The nanobody covers a mixed surface on a bacterial DUF2703 domain-containing protein: the side of a helix with exposed nonpolar residues, a neighbouring strand and loop bearing two tyrosines, and a rim of lysines and arginines. All structures and changes in binding described here come from computation, not experiment.

Target: MADSKKIIIEFLHTDLSRCIRCQMSEVSLEASLKHLDQAIQELGLNVTVKKIPIVTKEAAKKRGFTTSPTIKINGRDIEEIIHGSPRHTKSYCGSCSAVCQEDTECRTFFYDGKTYGYIPRKMIVEAIKKLYPQTKKSSD

Starting nanobody: EVQLVESGGGLVQAGGSLRLFCAASGFTVSDYFMAWLRQAPGKRREWVALIFSDGSIYYADSVKDRFTISRDNAKNTVSLQMNSLKPEDTAIYFCARMEPGSNFLWGQGTQVTVSS

Backbone model:
């Protein structure tokens, strides 16, 4: 019950300096955080964001990290929250292949009938709203 | 055919201003997440200013209060007004459509050089 208003967002990623699609996911996340600040404050939510760089094979294995980037909200993959199961769909990209570890691949995301090479802002917002319906005063 | 063409770059003294333009063809800019990014020599490309289809606007901390992104739906353009320019703003500036699909649509970029 103390955690009904606590939201933990984990952003798991590889070396962003060499992956343009991963950089765009970071951009989307940062934009989403700025957008969420207003709504979160008005609804009384406590959101914590952890950006977790995965730079070794052992770190990837420990966290079950198989595709970059991955976003989890309260421990659940964003595609699980939105679609009922994680998809972890992937596509080849030359720059991502150069920096993604052998055990990870460049992830794509399916949202609103479209495939994205980054995590869409609206997908994050919808995922939080799905976690939220229990707070009926906030949803009006 | 879908494309983006940046213009308005040039050489400017520190403290000066420039306005960049991004002309889009083949799609309507207000329907998409559009962005300005920049790449300085020897550095990674970084986002600068974002405008979402709903009109929400976000800036990188390094340019906040100095740069203004806007769009002109009649001309189908996205613009970046850059004020109080610093030498560290020197970069190639790119306009981009950030969705849909896994491949972003990029322009060729326009060079901005700020001399001290």
């Amino acid at each position: 019950m103390a955690d009904s208003k606590k939201i933990i967002i984990e952003f798991l990623h590889t070396d962003l300096s060499r992956c343009i699609r991963c950089q765009m996911s970071e951009v989307s996340l940062e934009a989403s955080l700025k957008h969420l600040d207003q709504a979160i404050q008005e609804l009384g939510l406590n959101v914590t964001v952890k950006k977790i760089p995965i730079v070794t094979k052992e770190a990837a294995k420990k966290r079950g990290f198989t595709t970059s980037p991955t976003i989890k909200i309260n421990g659940r993959d964003i595609e699980e929250i939105i679609h009922g199961s994680p998809r972890h769909t992937k596509s080849y990209c030359g720059s991502c292949s150069a920096v993604c570890q052998e055990d990870t691949e460049c992830r794509t995301f399916f949202y609103d009938g479209k495939t994205y090479g980054y995590i869409p802002r609206k997908m994050i917002v919808e995922a939080i709203k799905k976690l939220y319906p229990q707070t009926k005063k906030s949803s009006d | 055919e879908v494309q983006l063409v940046e213009s308005g770059g040039g050489l400017v003294q520190a403290g000066g201003s420039l306005r960049l333009f991004c002309a889009a063809s083949g799609f309507t800019v207000s329907d998409y997440f559009m962005a300005w990014l920049r790449q300085a020599p020897g550095k990674r490309r970084e986002w600068v200013a974002l405008i979402f289809s709903d009109g929400s606007i976000y800036y990188a901390d390094s340019v906040k209060d100095r740069f203004t992104i806007s769009r002109d739906n009649a001309k189908n353009t996205v613009s970046l007004q850059m004020n109080s320019l610093k030498p560290e703003d020197t970069a190639i500036y790119f306009c981009a459509r950030m969705e849909p699909g896994s491949n972003f649509l990029w322009g060729q970029g326009t060079q901005v050089t700020v001399s001290s």

Numbering runs sequentially along each chain, not by an antibody scheme. At the start, the binder's framework residues Trp47 and Trp106 rest on the target's Val27 and Ile20. Its CDR2 covers Ala31, Lys34 and Arg121, while in CDR3, Gly101 pairs backbone to backbone with the target's Thr115 and Gly117. This design is the first baseline, and any variant that outranks the baseline replaces it.

## Variant 1: Y58D+F104Y

With Y58D in CDR2 and F104Y in CDR3, the variant ranks lower than the baseline. The binder's Tyr58 packs against the target's Ala31 and Lys34, and its Phe104 against Tyr118. Both positions become more polar, but the variant has no reliable pose, and their effects cannot be separated.

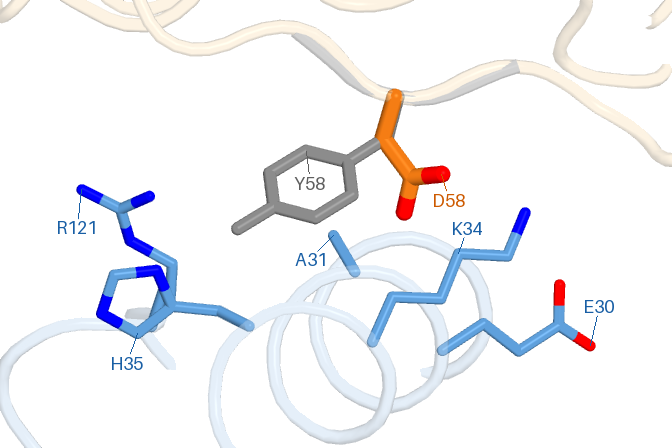
Y58D overlaid on the earlier pose near the target's Ala31 and Lys34, with the old side chain gray, the new one orange and target residues blue. The close-ups each come from a single predicted structure, whose polar contacts are dashed; the text counts only contacts that most of the models share.

## Variant 2: F52Q

F52Q, in CDR2, is predicted to diminish binding. The original ring lies against the target's Ala31 and Arg121, and the glutamine variant cannot be placed with confidence. In this setting, a neutral amide may give up that packing without offering enough in return.

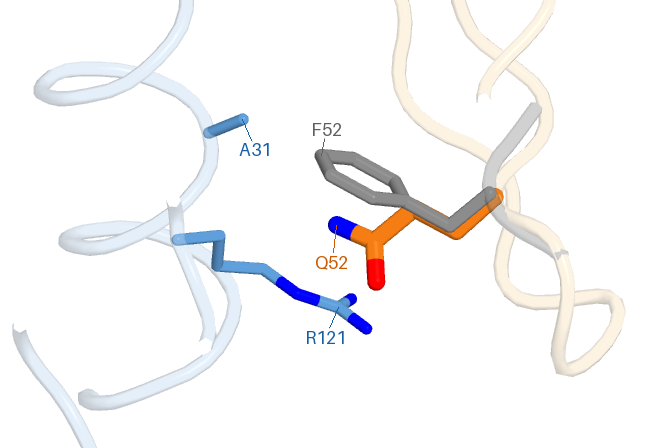
F52Q overlaid on the earlier pose beside the target's Ala31 and Arg121.

## Variant 3: Y58D+A96T+F104Y

Y58D+A96T+F104Y is expected to be a weaker binder. This adds a mutation at the base of CDR3, where Ala96 has no steady target contact, to the pair from variant 1. Again no dependable pose emerges, so threonine does not rescue the pair.

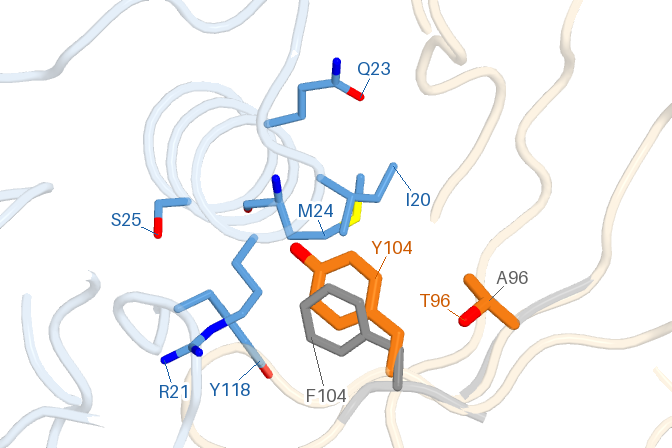
F104Y and A96T overlaid on the earlier pose near the target's Ile20, Met24 and Tyr118.

## Variant 4: F33D+S56I

Computed binding goes up with F33D+S56I. In CDR1, Phe33 packs on the target's Tyr118, whereas Asp33 hydrogen-bonds to it, as suits a carboxylate facing a tyrosine. In CDR2, Ile56 only grazes His35 and Arg121, much as serine grazed Arg121. The binder's Leu37, Arg44 and Tyr58 also gain packing against Ile20, Arg18 and Glu30, respectively. The hydrogen bond is a plausible contributor, though neither mutation is tested alone. Both enter the baseline.

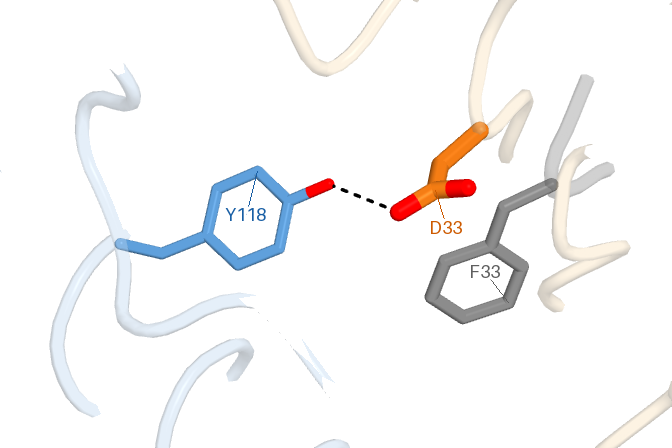
F33D beside the target's Tyr118.

## Variant 5: F52D+F104Y

F52D+F104Y ranks far lower. In the baseline, Phe52 covers the target's Ala31 and Arg121, and Phe104 nestles among Ile20, Arg21, Met24 and Tyr118. Altering both packed rings leaves no trustworthy pose, so there are no new contacts to explain the drop.

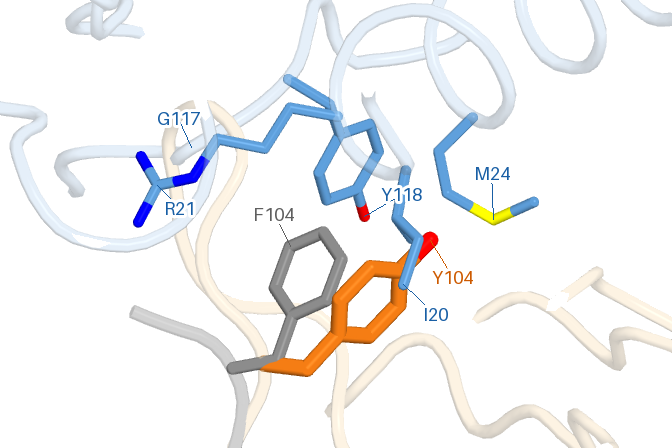
F104Y overlaid on the earlier pose among the target's Ile20, Arg21, Met24 and Tyr118.

## Variant 6: I56S+Y58D+E99G

Together, I56S+Y58D+E99G are predicted to boost binding. The restored Ser56 just brushes the target's Arg121. Asp58 gives up most of tyrosine's packing along the helix, keeping Val27, and forms a salt bridge with Lys34, albeit near the like-charged Glu30. In CDR3, Glu99 packs on and hydrogen-bonds to Tyr116, while Gly99 instead bonds to Tyr118 through its backbone. The binder's Phe104 loses contact with Met24.

The new polar contacts may outweigh the lost packing, but the credit belongs to the set. All three mutations carry forward.

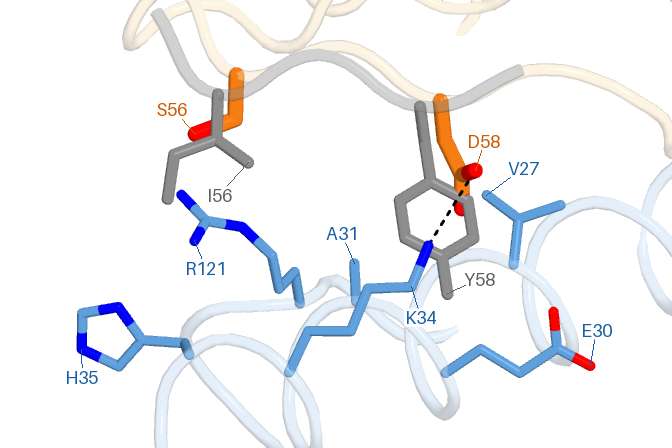
Y58D and I56S with the target's Val27, Glu30, Lys34 and Arg121.

## Variant 7: F52D

F52D alone is expected to make a stronger binder. Where phenylalanine packed on the target's Ala31 and Arg121, aspartate forms a salt bridge with Arg121. The pose shifts: the binder's Trp47 gains Glu30, Ala31 and Lys34, while Leu37 leaves Ile20 and Arg44 escapes a like-charge contact with Arg18. The gain could owe as much to this reseating as to the salt bridge.

The same mutation was part of a large loss in variant 5, so its surroundings apparently matter. It joins the baseline, in which Asp58 now engages His35 and Arg121, and Ser56 hydrogen-bonds to Arg121.

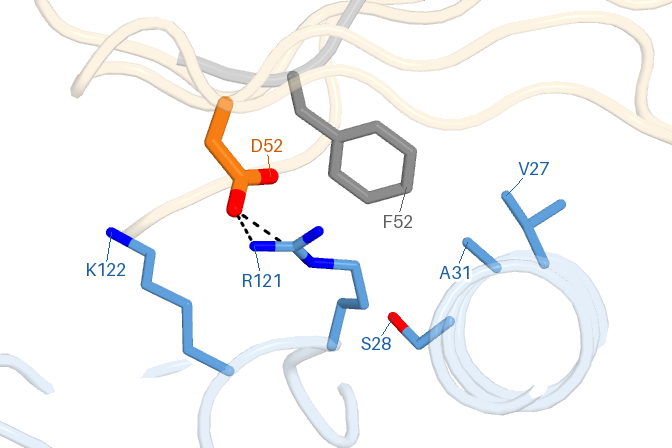
F52D with the target's Ala31, Arg121 and Lys122.

## Variant 8: A96T+F104Y

Computed binding stays about level with A96T+F104Y. Thr96 just reaches the target's Met24. Tyr104 keeps most of phenylalanine's packing, loses Arg21 and hydrogen-bonds to the Gly117 backbone. Elsewhere, the binder's Ser56 switches from Arg121 to His35, and the Asp33 bond to Tyr118 and Asp58 bridge to Arg121 disappear. Gains and losses seem to cancel. The baseline stands, but tyrosine at 104 is evidently tolerable in this setting.

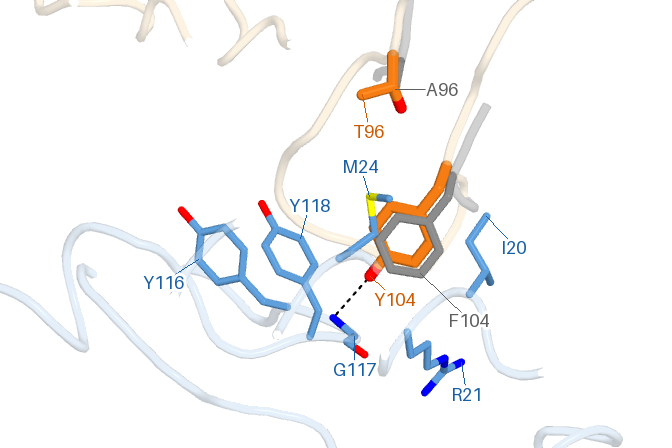
F104Y and A96T near the target's Ile20, Met24, Gly117 and Tyr118.

## Variant 9: D33F+S102A

D33F+S102A is predicted to diminish binding sharply. Phe33 returns to packing on the target's Tyr118 in place of the hydrogen bond. In CDR3, Ser102 hydrogen-bonds to Arg21, which Ala102 can do only through its backbone, and neighbouring Asn103 adds a bond to that arginine. The pose moves, pulling the binder's Trp47 off Glu30, Ala31 and Lys34. One or both of the original polar side chains may help hold the baseline's orientation.

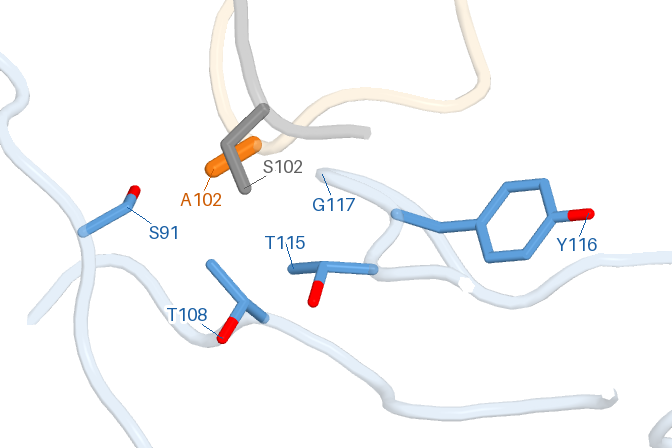
S102A, with the old binder overlaid on the new pose, near the target's Thr115, Tyr116 and Gly117.

## Variant 10: P100M

With P100M in CDR3, computed binding goes down steeply. Proline packs on the target's Lys114 and Tyr116, methionine on Thr115 and Tyr116. The binder also loses the hydrogen bonds from Gly99 to Tyr118 and from Ser102 to Arg21. Losses on both sides suggest that proline's rigid ring shapes the loop for its neighbours.

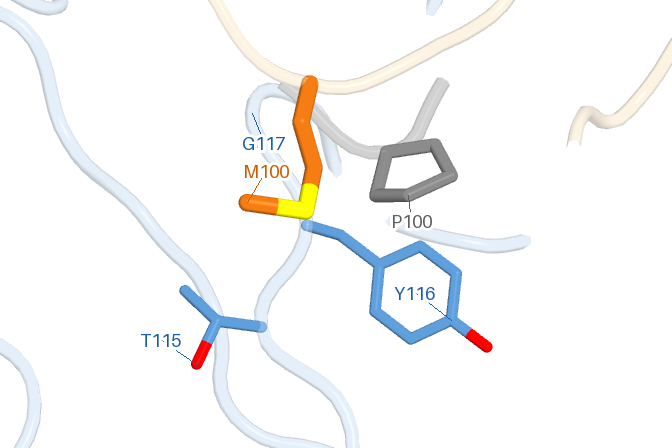
P100M, with the old binder overlaid on the new pose, beside the target's Thr115 and Tyr116.

## Variant 11: D52G

D52G ranks about the same as the baseline, which is kept. Glycine cannot form the salt bridge to the target's Arg121, and the binder's Asp58 loses its bridge too. However, Asp33 leaves Tyr118 and, along with Asp54, pairs with the arginine. Nearby carboxylates seem able to substitute for one another, so variant 7 may have gained partly by removing the ring.

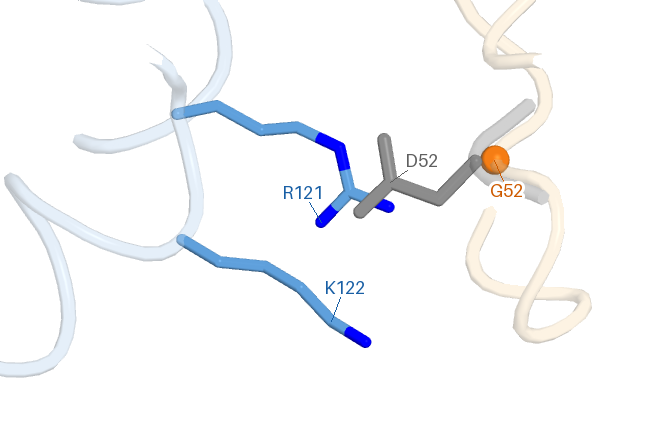
D52G near the target's Arg121 and Lys122.

## Variant 12: D31N+A96T

D31N+A96T leaves computed binding essentially unchanged. Neither position 31 in CDR1 nor position 96 has steady target contact before or after, which probably explains the indifference. Polar contacts rearrange as in variant 8, with the binder's Ser56 turning to the target's His35. Neither mutation is retained.

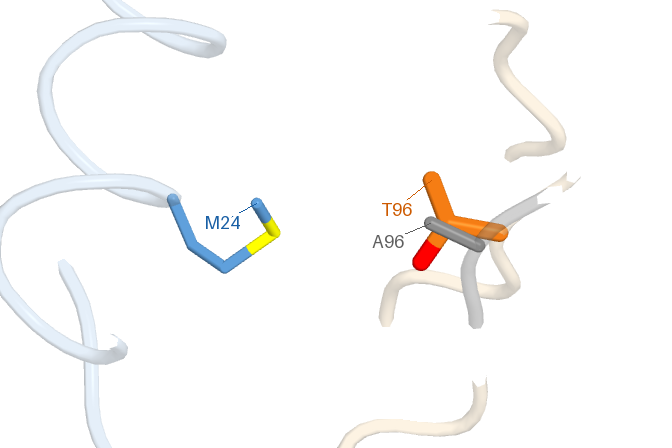
A96T near the target's Met24.

## Variant 13: D52R+D58E+P100D

The combination D52R+D58E+P100D ranks lower. Arg52 replaces a salt bridge to the target's Arg121 with a contact between like charges. Glu58 keeps its charge but merely packs on Val27, losing both His35 and Arg121. Asp100 retains proline's contact with Lys114, gives up Tyr116 and pairs with the Thr115 backbone. The pose shifts, and the binder's Trp47 trades Glu30, Ala31 and Lys34 for Met24. Charge repulsion, the longer side chain at 58 and the missing proline could each contribute.

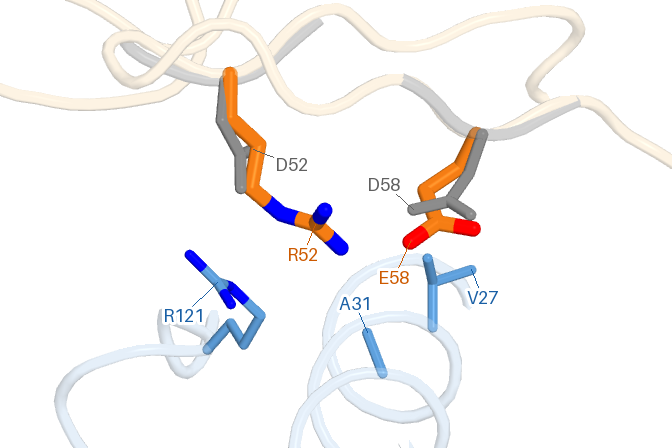
D58E and D52R, with the old binder overlaid on the new pose, near the target's Val27, Ala31 and Arg121.

## Variant 14: D33N+S56D

D33N+S56D is expected to bind about as well as the baseline, which remains in place. Asn33 preserves the hydrogen bond to the target's Tyr118, so that contact needs no charge. Asp56 turns serine's hydrogen bond into salt bridges with Arg121 and Lys122, and the binder's Asp52 also reaches Lys122, but Gly99 loses its bond to Tyr118. Extra charge may add little where the arginine already has partners.

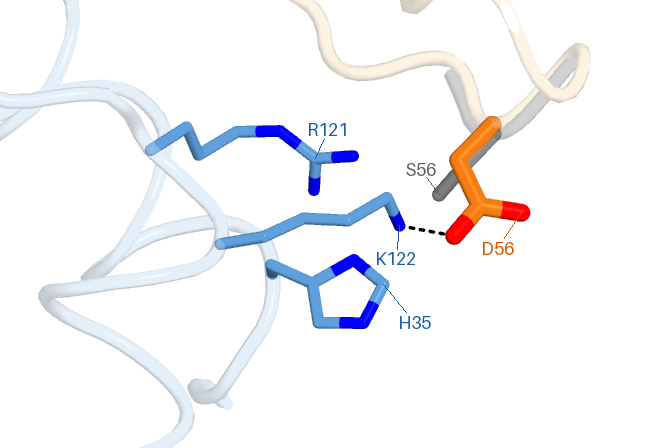
S56D with the target's His35, Arg121 and Lys122.

## Variant 15: D58G

D58G is expected to be a much weaker binder. Asp58 packs on the target's His35, hydrogen-bonds to its side chain and backbone, and bridges to Arg121. Glycine makes no lasting contact. The binder also loses Trp47 against Lys34, Met98 against Val27 and the Gly99 bond to Tyr118. This single mutation suggests that Asp58 anchors the current pose and is harder to replace than Asp52.

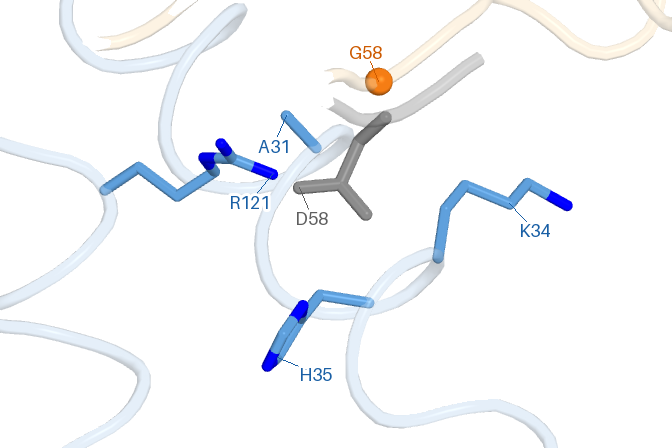
D58G near the target's Lys34, His35 and Arg121.

## Variant 16: G99W

Computed binding goes down a long way with G99W. Gly99 offers its backbone to the target's Tyr118, and the tryptophan variant yields no credible pose. The bulky indole probably crowds the loop or prevents a conformation that glycine allows.

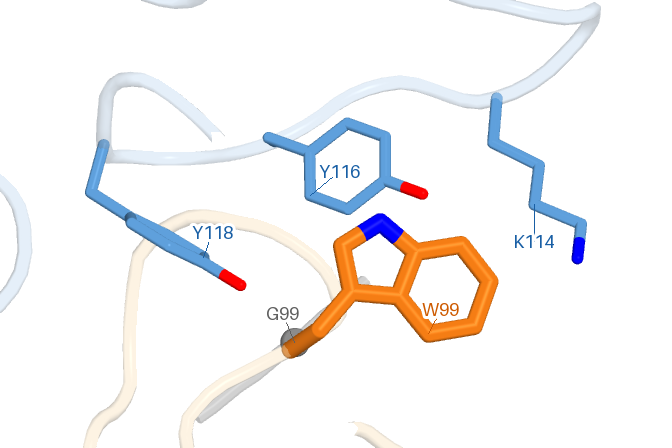
G99W overlaid on the earlier pose near the target's Lys114, Tyr116 and Tyr118.

## Variant 17: D33Y+G101P+S102R

D33Y+G101P+S102R ranks far below the baseline. The original residues all hydrogen-bond to the target: Asp33 to Tyr118, Gly101 to the backbone of Thr115 and Gly117, and Ser102 to Arg21. Proline lacks a backbone NH, arginine would face another arginine, and tyrosine adds bulk. Any of these could hurt, and the pose is too uncertain to say which.

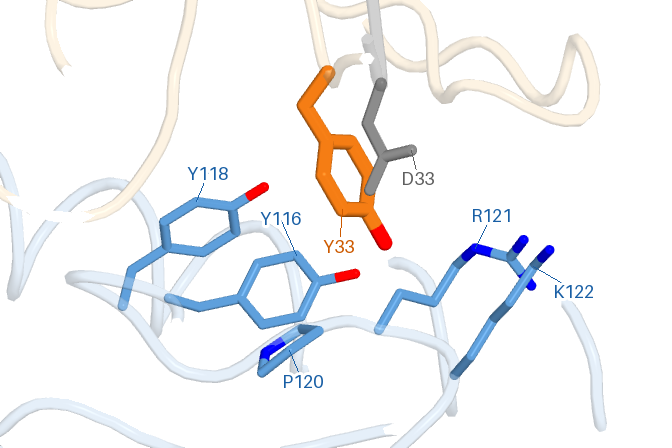
D33Y near the target's Tyr118, Pro120 and Arg121.

## Variant 18: L50R+D52Y+G99R

L50R+D52Y+G99R is predicted to diminish binding greatly. In CDR2, Leu50 hardly meets the target, whereas Arg50 packs on Met24 and Tyr118 and hydrogen-bonds to Ser28 and the Met24 backbone. Tyr52 swaps the salt bridge for packing on Pro120 and Arg121 and a bond to the latter's backbone. Arg99 loses glycine's bond to Tyr118, rests on Tyr116 and approaches the like-charged Lys114. The pose shifts, again taking the binder's Trp47 off Glu30, Ala31 and Lys34. The new contacts apparently cannot offset the added bulk and positive charge.

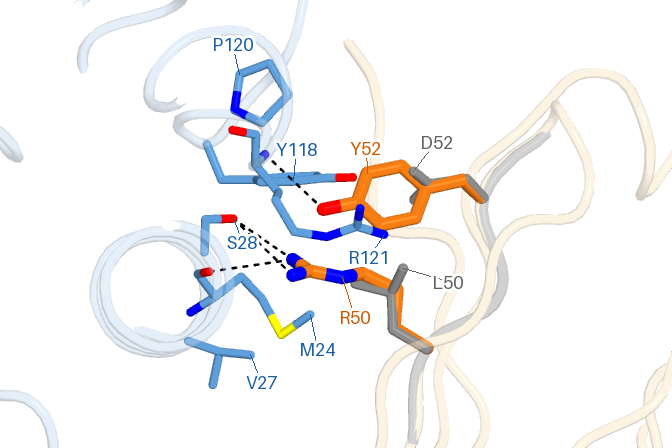
L50R and D52Y, with the old binder overlaid on the new pose, near the target's Met24, Ser28, Tyr118 and Arg121.

## What the target wants

The best design is variant 7, carrying F33D+F52D+Y58D+E99G. It ranks far higher than the starting nanobody, and its predicted interface is confident.

Final nanobody: EVQLVESGGGLVQAGGSLRLFCAASGFTVSDYDMAWLRQAPGKRREWVALIDSDGSIDYADSVKDRFTISRDNAKNTVSLQMNSLKPEDTAIYFCARMGPGSNFLWGQGTQVTVSS

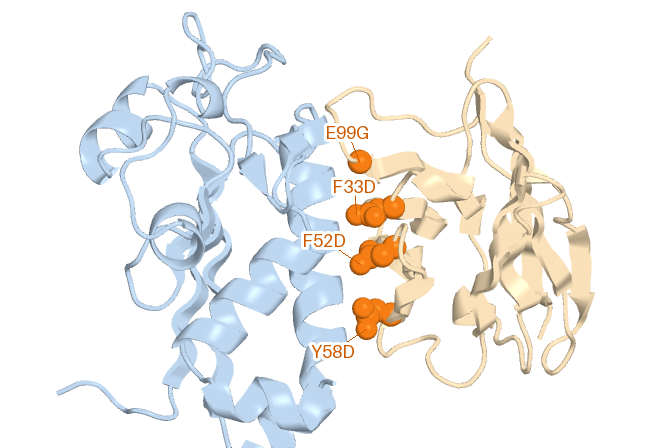
The final complex, with the target pale blue, the binder pale orange and side chains that differ from the start as orange spheres.

The predictions favor nonpolar packing along the target's helix. The binder's Phe104 and Trp106 cover Ile20 and Met24, Met98 spans Met24, Val27 and Tyr118, and Trp47 lies along Val27, Glu30, Ala31 and Lys34, with Asp61 bridging to that lysine. Every variant that takes Trp47 off Glu30, Ala31 and Lys34 ranks lower.

Around the target's His35 and Arg121, they favor short, acidic or small side chains. Aspartate at binder position 58 matters most, while 52 accepts aspartate or glycine, and further charge at 56 brings no clear gain. Position 33 suits a small hydrogen-bonding partner for Tyr118, either aspartate or asparagine.

Against the target's strand and loop, they favor keeping the binder's Gly99, Pro100 and Gly101, with Ser102 reaching Arg21. The changes to avoid are bulk at 99, loss of the proline and loss of Asp58, and probably also rings at 33 or 52 and positive charges facing the target's Arg21, Lys114 or Arg121.